# Editing a minibinder against a Talaromyces barrel protein

The target is a stress-response A/B barrel domain-containing protein from Talaromyces, or possibly one domain of it.

Target sequence: MSVTHCLFLKFKPDSEVSREVKAKTYLDLLGLKENCRHPDTGKPYMLSIKGGMDNSVEEGGSKGMTHGFVMEFASVEDRNYYIHEDPHHLRLEDQIRAIMEDGVAVDFTPTIFYDWASKDDNGTKINGSKANGKK

Starting binder: GKSTQEIISEISKKLKEKMKNAKNIEEIKKLLEEAVKELEKELGEKIPEDIVDKEIKTFLDFVEEHGMKVISSDMLYVVLDLMVADLQ

The two are predicted to dock like this:
Amino acid sequence: MSVTHCLFLKFKPDSEVSREVKAKTYLDLLGLKENCRHPDTGKPYMLSIKGGMDNSVEEGGSKGMTHGFVMEFASVEDRNYYIHEDPHHLRLEDQIRAIMEDGVAVDFTPTIFYDWASKDDNGTKINGSKANGKK
Amino acid sequence: GKSTQEIISEISKKLKEKMKNAKNIEEIKKLLEEAVKELEKELGEKIPEDIVDKEIKTFLDFVEEHGMKVISSDMLYVVLDLMVADLQ
């Protein structure tokens, strides 16, 4: 099952972190598509990355985030390797944390809106997600 | 009239296509220099030579570190946009 990884960041202002330093980080992020590779095969596994500056028009909708980045992976396994093991990601995460004020990540598999593990065959909520009306 | 963003986007895409045939960093440099001249022509403004030289060097250092396969049209947009960010 594919995974879409959404990362929204609030970078520090230009008065604290130069445009050049932030631009280097944008290049590093965009470069992940080529640089993230399976160690066994040497083949790239990130299907796509897109990013840009917030230009939302809904008042307060961005919650102060300045930039968005959206990455696509063919499988949960590829996304898990990216997050936990890929050295290009791990180094870039440290770099980003040094120049950001805030961030939020949301991951989803397209078309999956329900967590069926939170529901038994009779519609009763199960141990993993008792009592809520979420999702 | 095209906006600055539209001009940069078009030049970045053309530049990426030309770079597919580049064999080394020197060819990447020449193509980027040509794209900057095209950008100046489309904007009707000169970009200070020290800014152009600095940003080209920074990008070539990035490409040298990561290899020419890393180059995308989105990266070229970022670099060209940075060059014009302070035009007054």

Every structure and every effect on binding described here comes from calculation, not experiment.

1. What happens with D74L+L82Y+D86E? All three sit on the binder's fourth helix, where D74 touches the target's L30, L82 rests against R19 and E20, and D86 forms a salt bridge with R19. The combination is predicted to impair binding severely. It yields no reliable bound arrangement, so no single edit can be blamed. The starting design remains the running best.

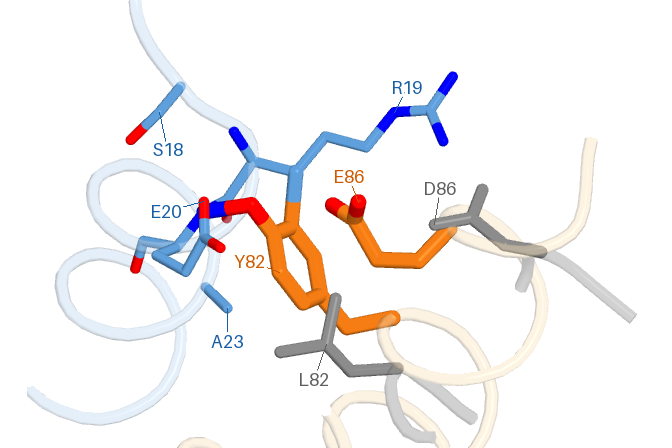
L82Y and D86E near the target's S18, R19, E20 and A23, with old side chains in gray, new ones in orange and target residues in blue. The close-ups each come from a single predicted structure, whose polar contacts are dashed; only those that persist from model to model count as bonds in the text.

2. How does K69G fare? The binder's K69 lies in the loop between its third and fourth helices, against the target's E34. The calculation disfavors this edit, and it is set aside. Glycine hardly reaches E34, so the cost may come from the lost contact or a looser loop.

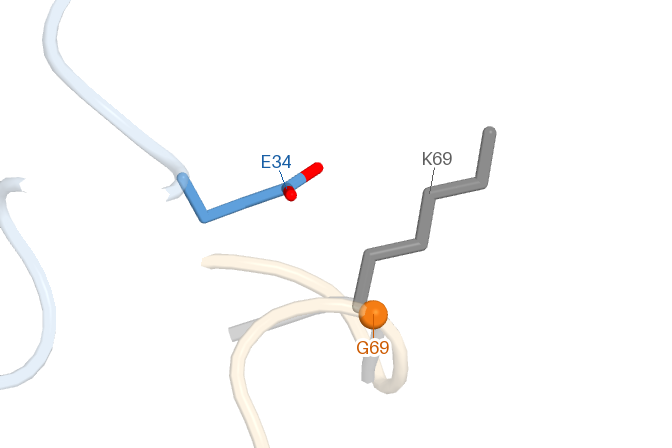
K69G beside the target's E34.

3. What does D74S do on its own? The binder's aspartate sits early in the fourth helix, touching the target's L30. The edit is expected to hurt a great deal and is dropped. Serine still meets L30, the backbone of the binder's A85 gains a hydrogen bond to the target's R19, and the binder's V79 slips away from L27. The helix may have shifted, but these contacts do not explain so large a penalty.

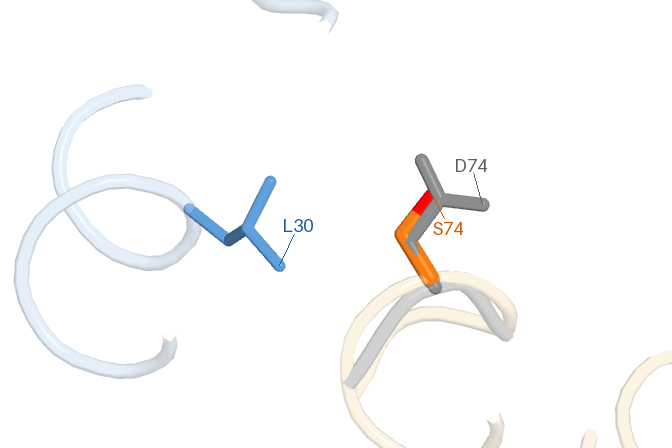
D74S beside the target's L30.

4. What about T58V+K69G+A85L? The binder's T58, on the third helix, has no steady partner, K69 lies against the target's E34, and A85, on the fourth helix, only grazes R19. This set is predicted to improve binding and becomes the running best. V58 now meets the target's E20 and L85 lies along R19, while G69 scarcely touches E34. The binder's E55 also settles against E20, and its E65 forms a salt bridge with K24 while nearing the like-charged D28. In exchange, the binder's D74, V78 and L82 lose contact with L30, A23 and E20, respectively. Since K69G alone ranked worse, the gain probably comes from one or both of the other edits, whose nonpolar side chains can cover the carbon stems of charged residues.

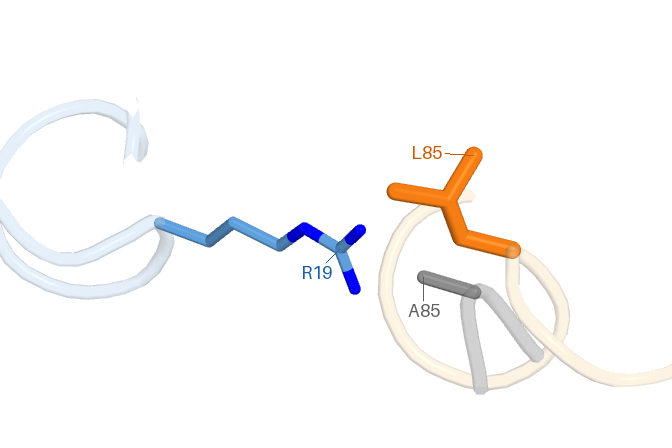
A85L beside the target's R19.

5. How does F62W+G69K+V70H compare? The binder's F62, on the third helix, lies across the target's K24, L27 and D28. In the loop, G69 is barely in reach of E34, and V70 covers G31 and E34. The variant ranks worse and is not kept. W62 trades K24 for G31 and hydrogen-bonds to D28, H70 adds a hydrogen bond to N35, and K69 makes little contact. Meanwhile the binder's E65 loses its salt bridge to K24, and its V79 leaves L27. The larger rings may disturb the fit more than their hydrogen bonds repay, though the edits cannot be judged separately.

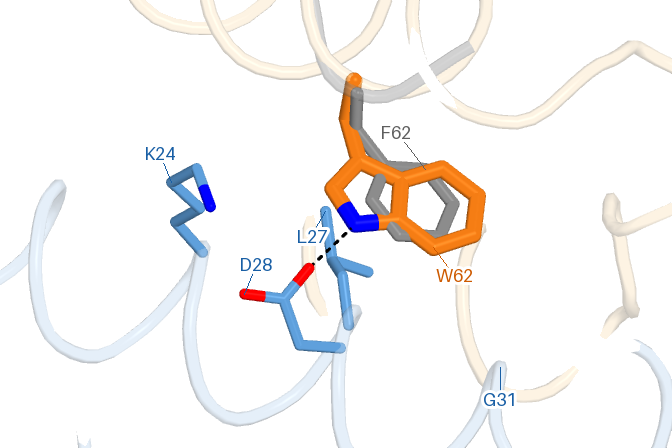
F62W with the target's K24, L27, D28 and G31.

6. Where does M75A lead? This methionine on the binder's fourth helix rests on the target's L27 and L30. The edit is favored by the calculation and joins the running best. Alanine hardly touches either leucine, but the binder's V58 now reaches the target's K24. Perhaps methionine crowds the site, and trimming it lets the helices settle more comfortably.

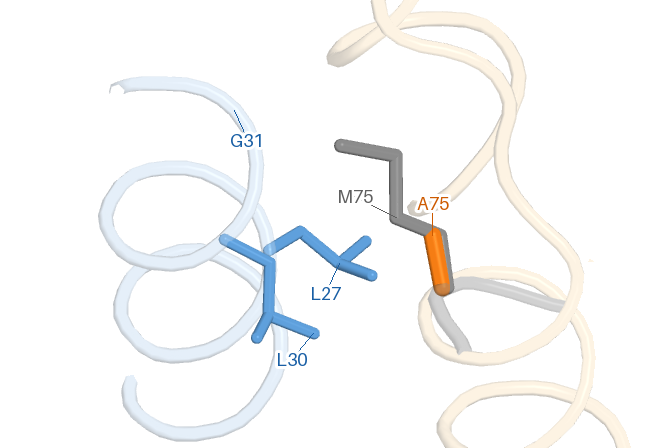
M75A with the target's L27, L30 and G31.

7. What is the effect of L82F? In the running best, the binder's L82 leans on the target's R19. The edit is predicted to impair binding, so leucine stays. The ring reaches R19, A23 and Y26, and the binder's V58 picks up A23. However, the binder's K54 loses its salt bridge to E20, E55 comes away from E20, and V78 leaves Y26. Phenylalanine seems to win its contacts by displacing its neighbors.

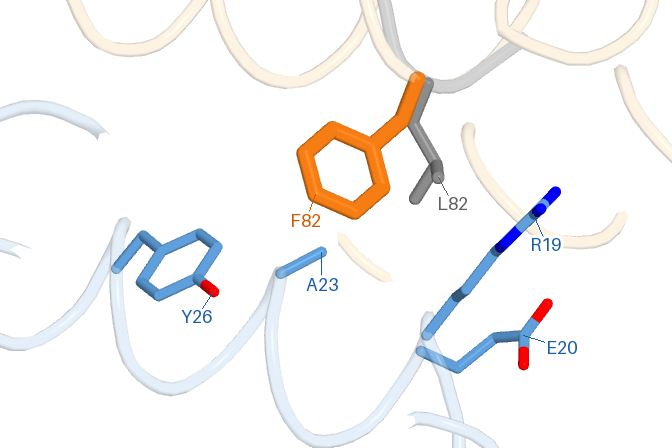
L82F with the target's R19, E20, A23 and Y26.

8. What does E55K change? The binder's E55, on the third helix, presses against the target's E20, an acid beside an acid. Predicted binding is about the same, and the edit is not adopted. K55 forms a salt bridge with E20, but the binder's K54 loses its own, so the pairing apparently just changes hands. The binder's V58 and F62 gain contact with A23 and D28, while its D86 moves near the like-charged E20.

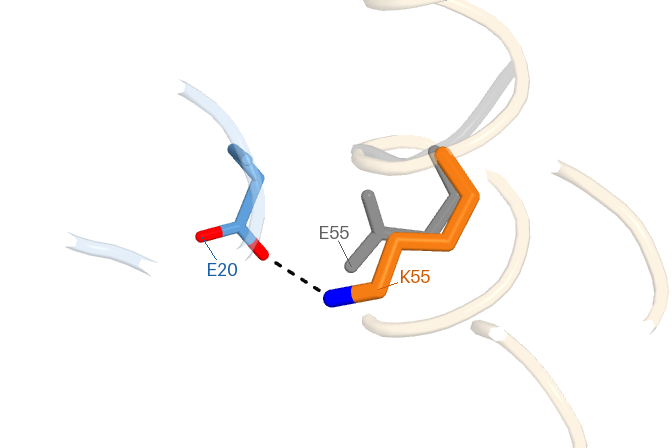
E55K beside the target's E20.

9. How does K54I+F62K+L85I turn out? The binder's K54 pairs with the target's E20, F62 covers K24 and L27, and L85 lies along R19. This variant ranks far worse and is discarded. No dependable complex emerges. Putting a charge against the nonpolar L27 and near the positive K24 is a plausible cause, but the other edits could contribute too.

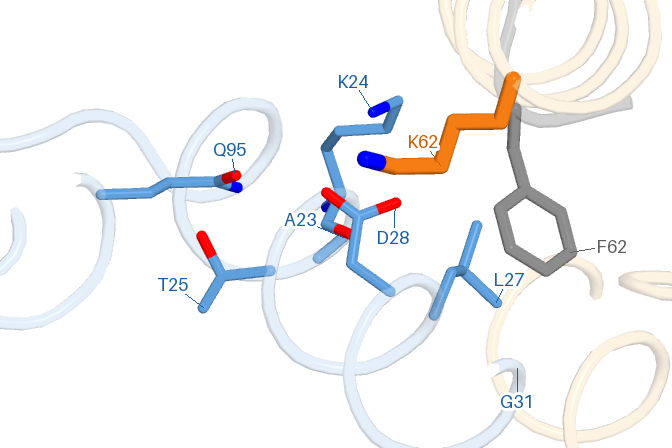
F62K, with the variant laid onto the earlier design's pose, near the target's A23, K24, T25, L27, D28, G31 and Q95.

10. What comes of D86T? Near the end of the fourth helix, the binder's D86 makes a salt bridge with the target's R19. The change is expected to hurt, and aspartate is retained. Threonine only brushes R19, and the binder's V58 loses touch with K24. The likely reason is that a neutral side chain cannot replace the charge pairing.

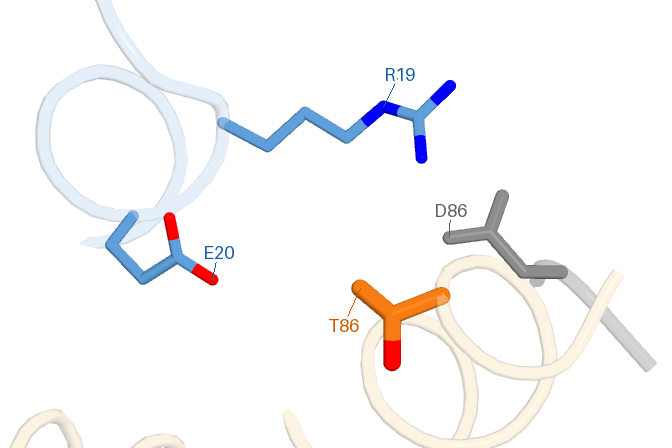
D86T near the target's R19 and E20.

11. And K54E? The binder's lysine, on the third helix, both rests against the target's E20 and forms a salt bridge with it. The reversal is disfavored by the calculation and left behind. E54 still touches E20, but now with a matching charge, and the binder's V58 and F62 both lose K24. Repulsion probably nudges this helix out of place.

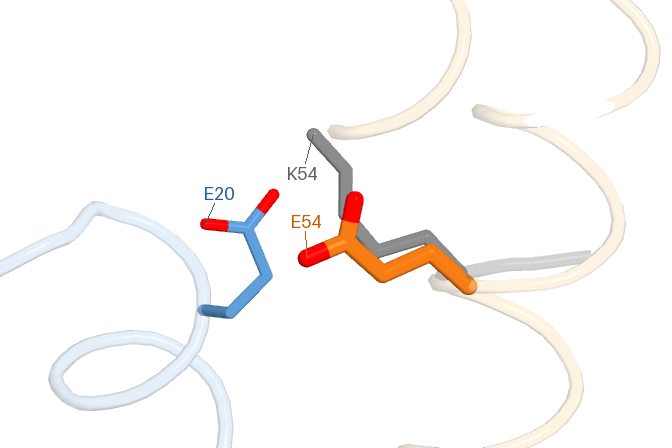
K54E beside the target's E20.

12. What happens with E55F? The binder's E55 still sits against the target's like-charged E20. The edit is predicted to improve binding and enters the running best. The ring spreads over the target's R19, E20 and A23, the binder's V58 gains A23, and its L82 shifts from R19 to A23. Lysine also removed the acid here without a predicted benefit, so the gain probably owes much to broad nonpolar coverage of the small alanine and the side-chain stems around it.

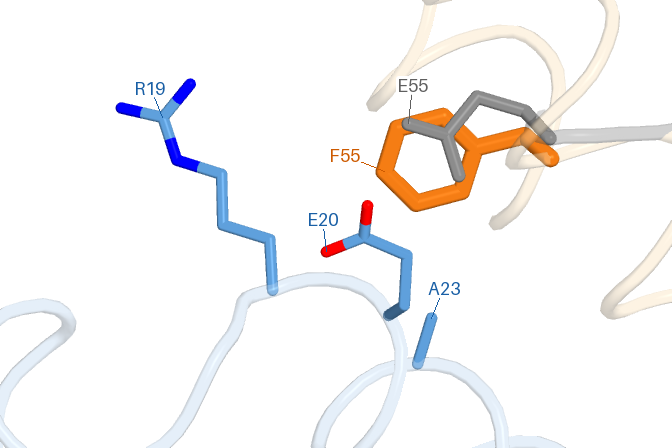
E55F with the target's R19, E20 and A23.

13. How does K54A+H66R+V79T do? The binder's K54 pairs with the target's E20, H66 at the end of the third helix hydrogen-bonds to D28 and N35, and V79 on the fourth only grazes L27. The ranking hardly moves, and the running best stands. A54 touches E20 without a salt bridge, and T79 stays marginal. R66 forms a salt bridge with D28 and a backbone hydrogen bond with N35, but also approaches the target's positive K24 and R91. Gains and losses may cancel, or each edit may matter little.

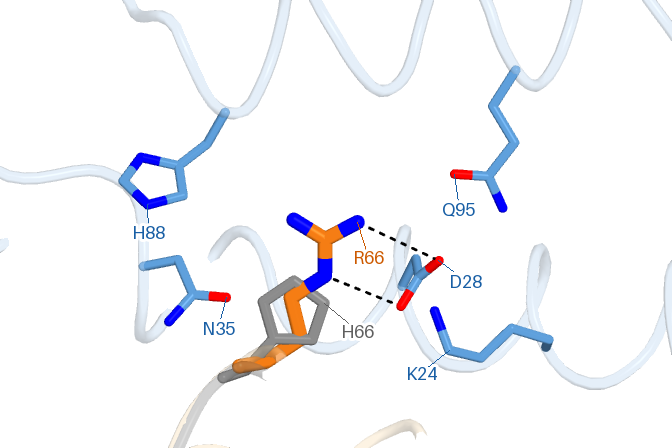
H66R with the target's K24, D28, N35, H88 and Q95.

14. What does G69R bring? The binder's loop glycine has almost no contact with the target's E34. Predicted binding is essentially unchanged, so glycine stays. Arginine reaches E34, but it comes close to the target's positive R37, and the binder's V70 loses E34. The new contact seems merely to replace an existing one.

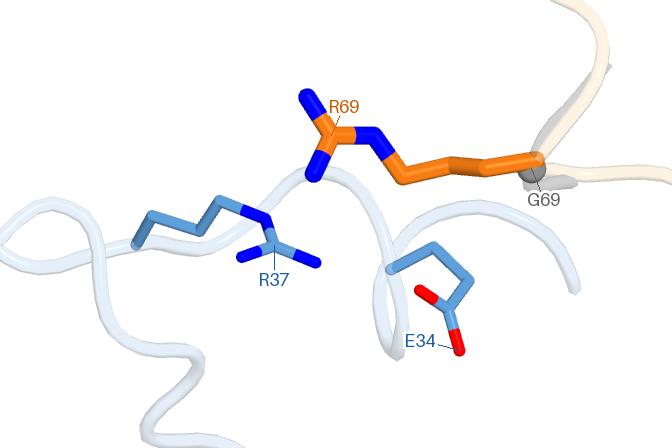
G69R with the target's E34 and R37.

15. What follows from V78R? The binder's V78, midway along the fourth helix, nestles against the target's Y26 and L27. The edit is expected to hurt badly and is rejected. Arginine keeps L27 but loses Y26. A long, charged side chain is probably a poor match for this nonpolar patch, where it would give up water without finding a countercharge.

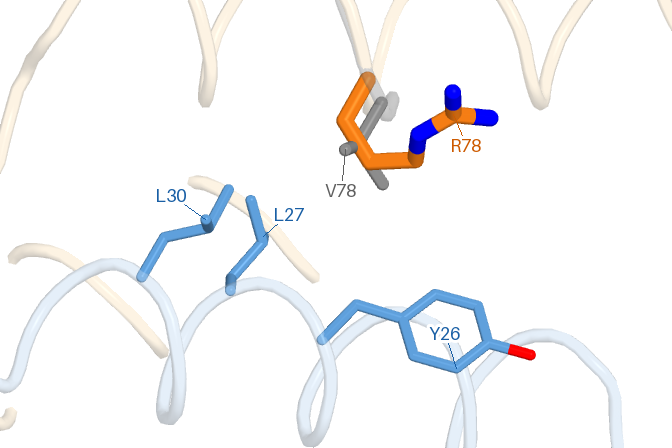
V78R with the target's Y26, L27 and L30.

16. What about D61Q? The binder's D61, on the third helix, only skims the target's K24. The calculation shows no real preference, and the edit is not carried forward. Glutamine stays just as distant, suggesting that this position contributes little to the interface.

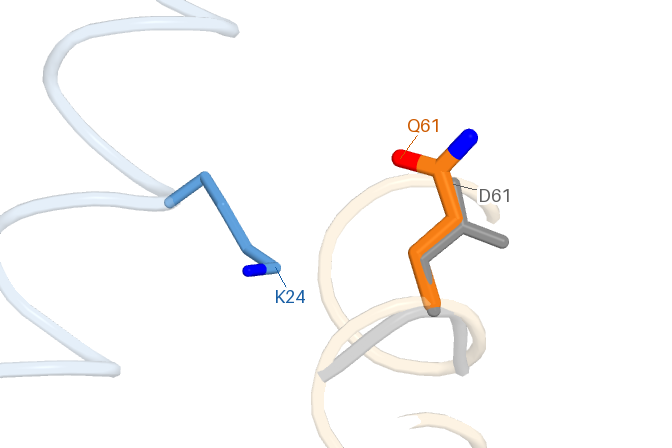
D61Q near the target's K24.

The best design overall is the one from round 12, carrying E55F+T58V+K69G+M75A+A85L. It ranks far better than the start, and its interface is predicted with confidence.

Final binder: GKSTQEIISEISKKLKEKMKNAKNIEEIKKLLEEAVKELEKELGEKIPEDIVDKFIKVFLDFVEEHGMGVISSDALYVVLDLMVLDLQ

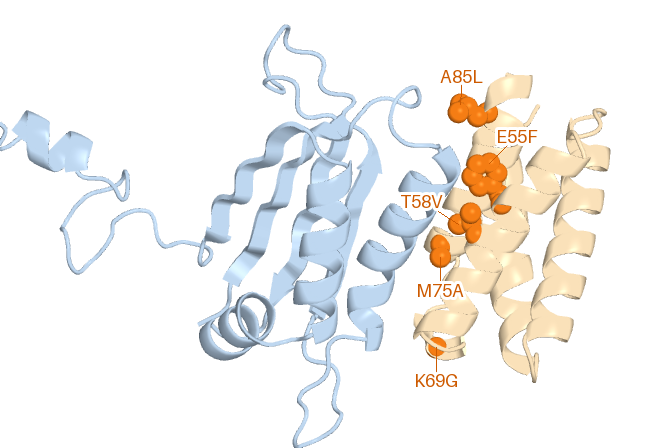
The final complex, with the target in pale blue, the binder in pale orange and the side chains that differ from the start as orange spheres.

The predictions favor a binder that covers the target's helical surface from R19 to N35 with well-fitted nonpolar side chains. On the binder's third helix, that means an aromatic ring at 55 over R19, E20 and A23, with V58 beside it and F62 across K24, L27, D28 and G31. On the fourth, it means a compact nonpolar residue at 78 against Y26 and L27, leucine at 82 by A23, leucine at 85 along R19 and a small side chain at 75. In the loop, V70 covers G31 and E34. The evidence for 58, 62, 70 and 85 comes only from combined edits.

Around this core, the calculations favor an acid at binder position 86 to pair with the target's R19. The binder's K54 pairs with E20, E65 pairs with K24, and H66 hydrogen-bonds to D28 and N35, although 54 and 66 tolerate being changed together. Position 61 looks permissive, as does 69 in the later designs. The predictions argue against an acid at 54, arginine at 78, extra bulk at 82 and serine in place of D74, and they give little reward to new contacts that displace existing ones.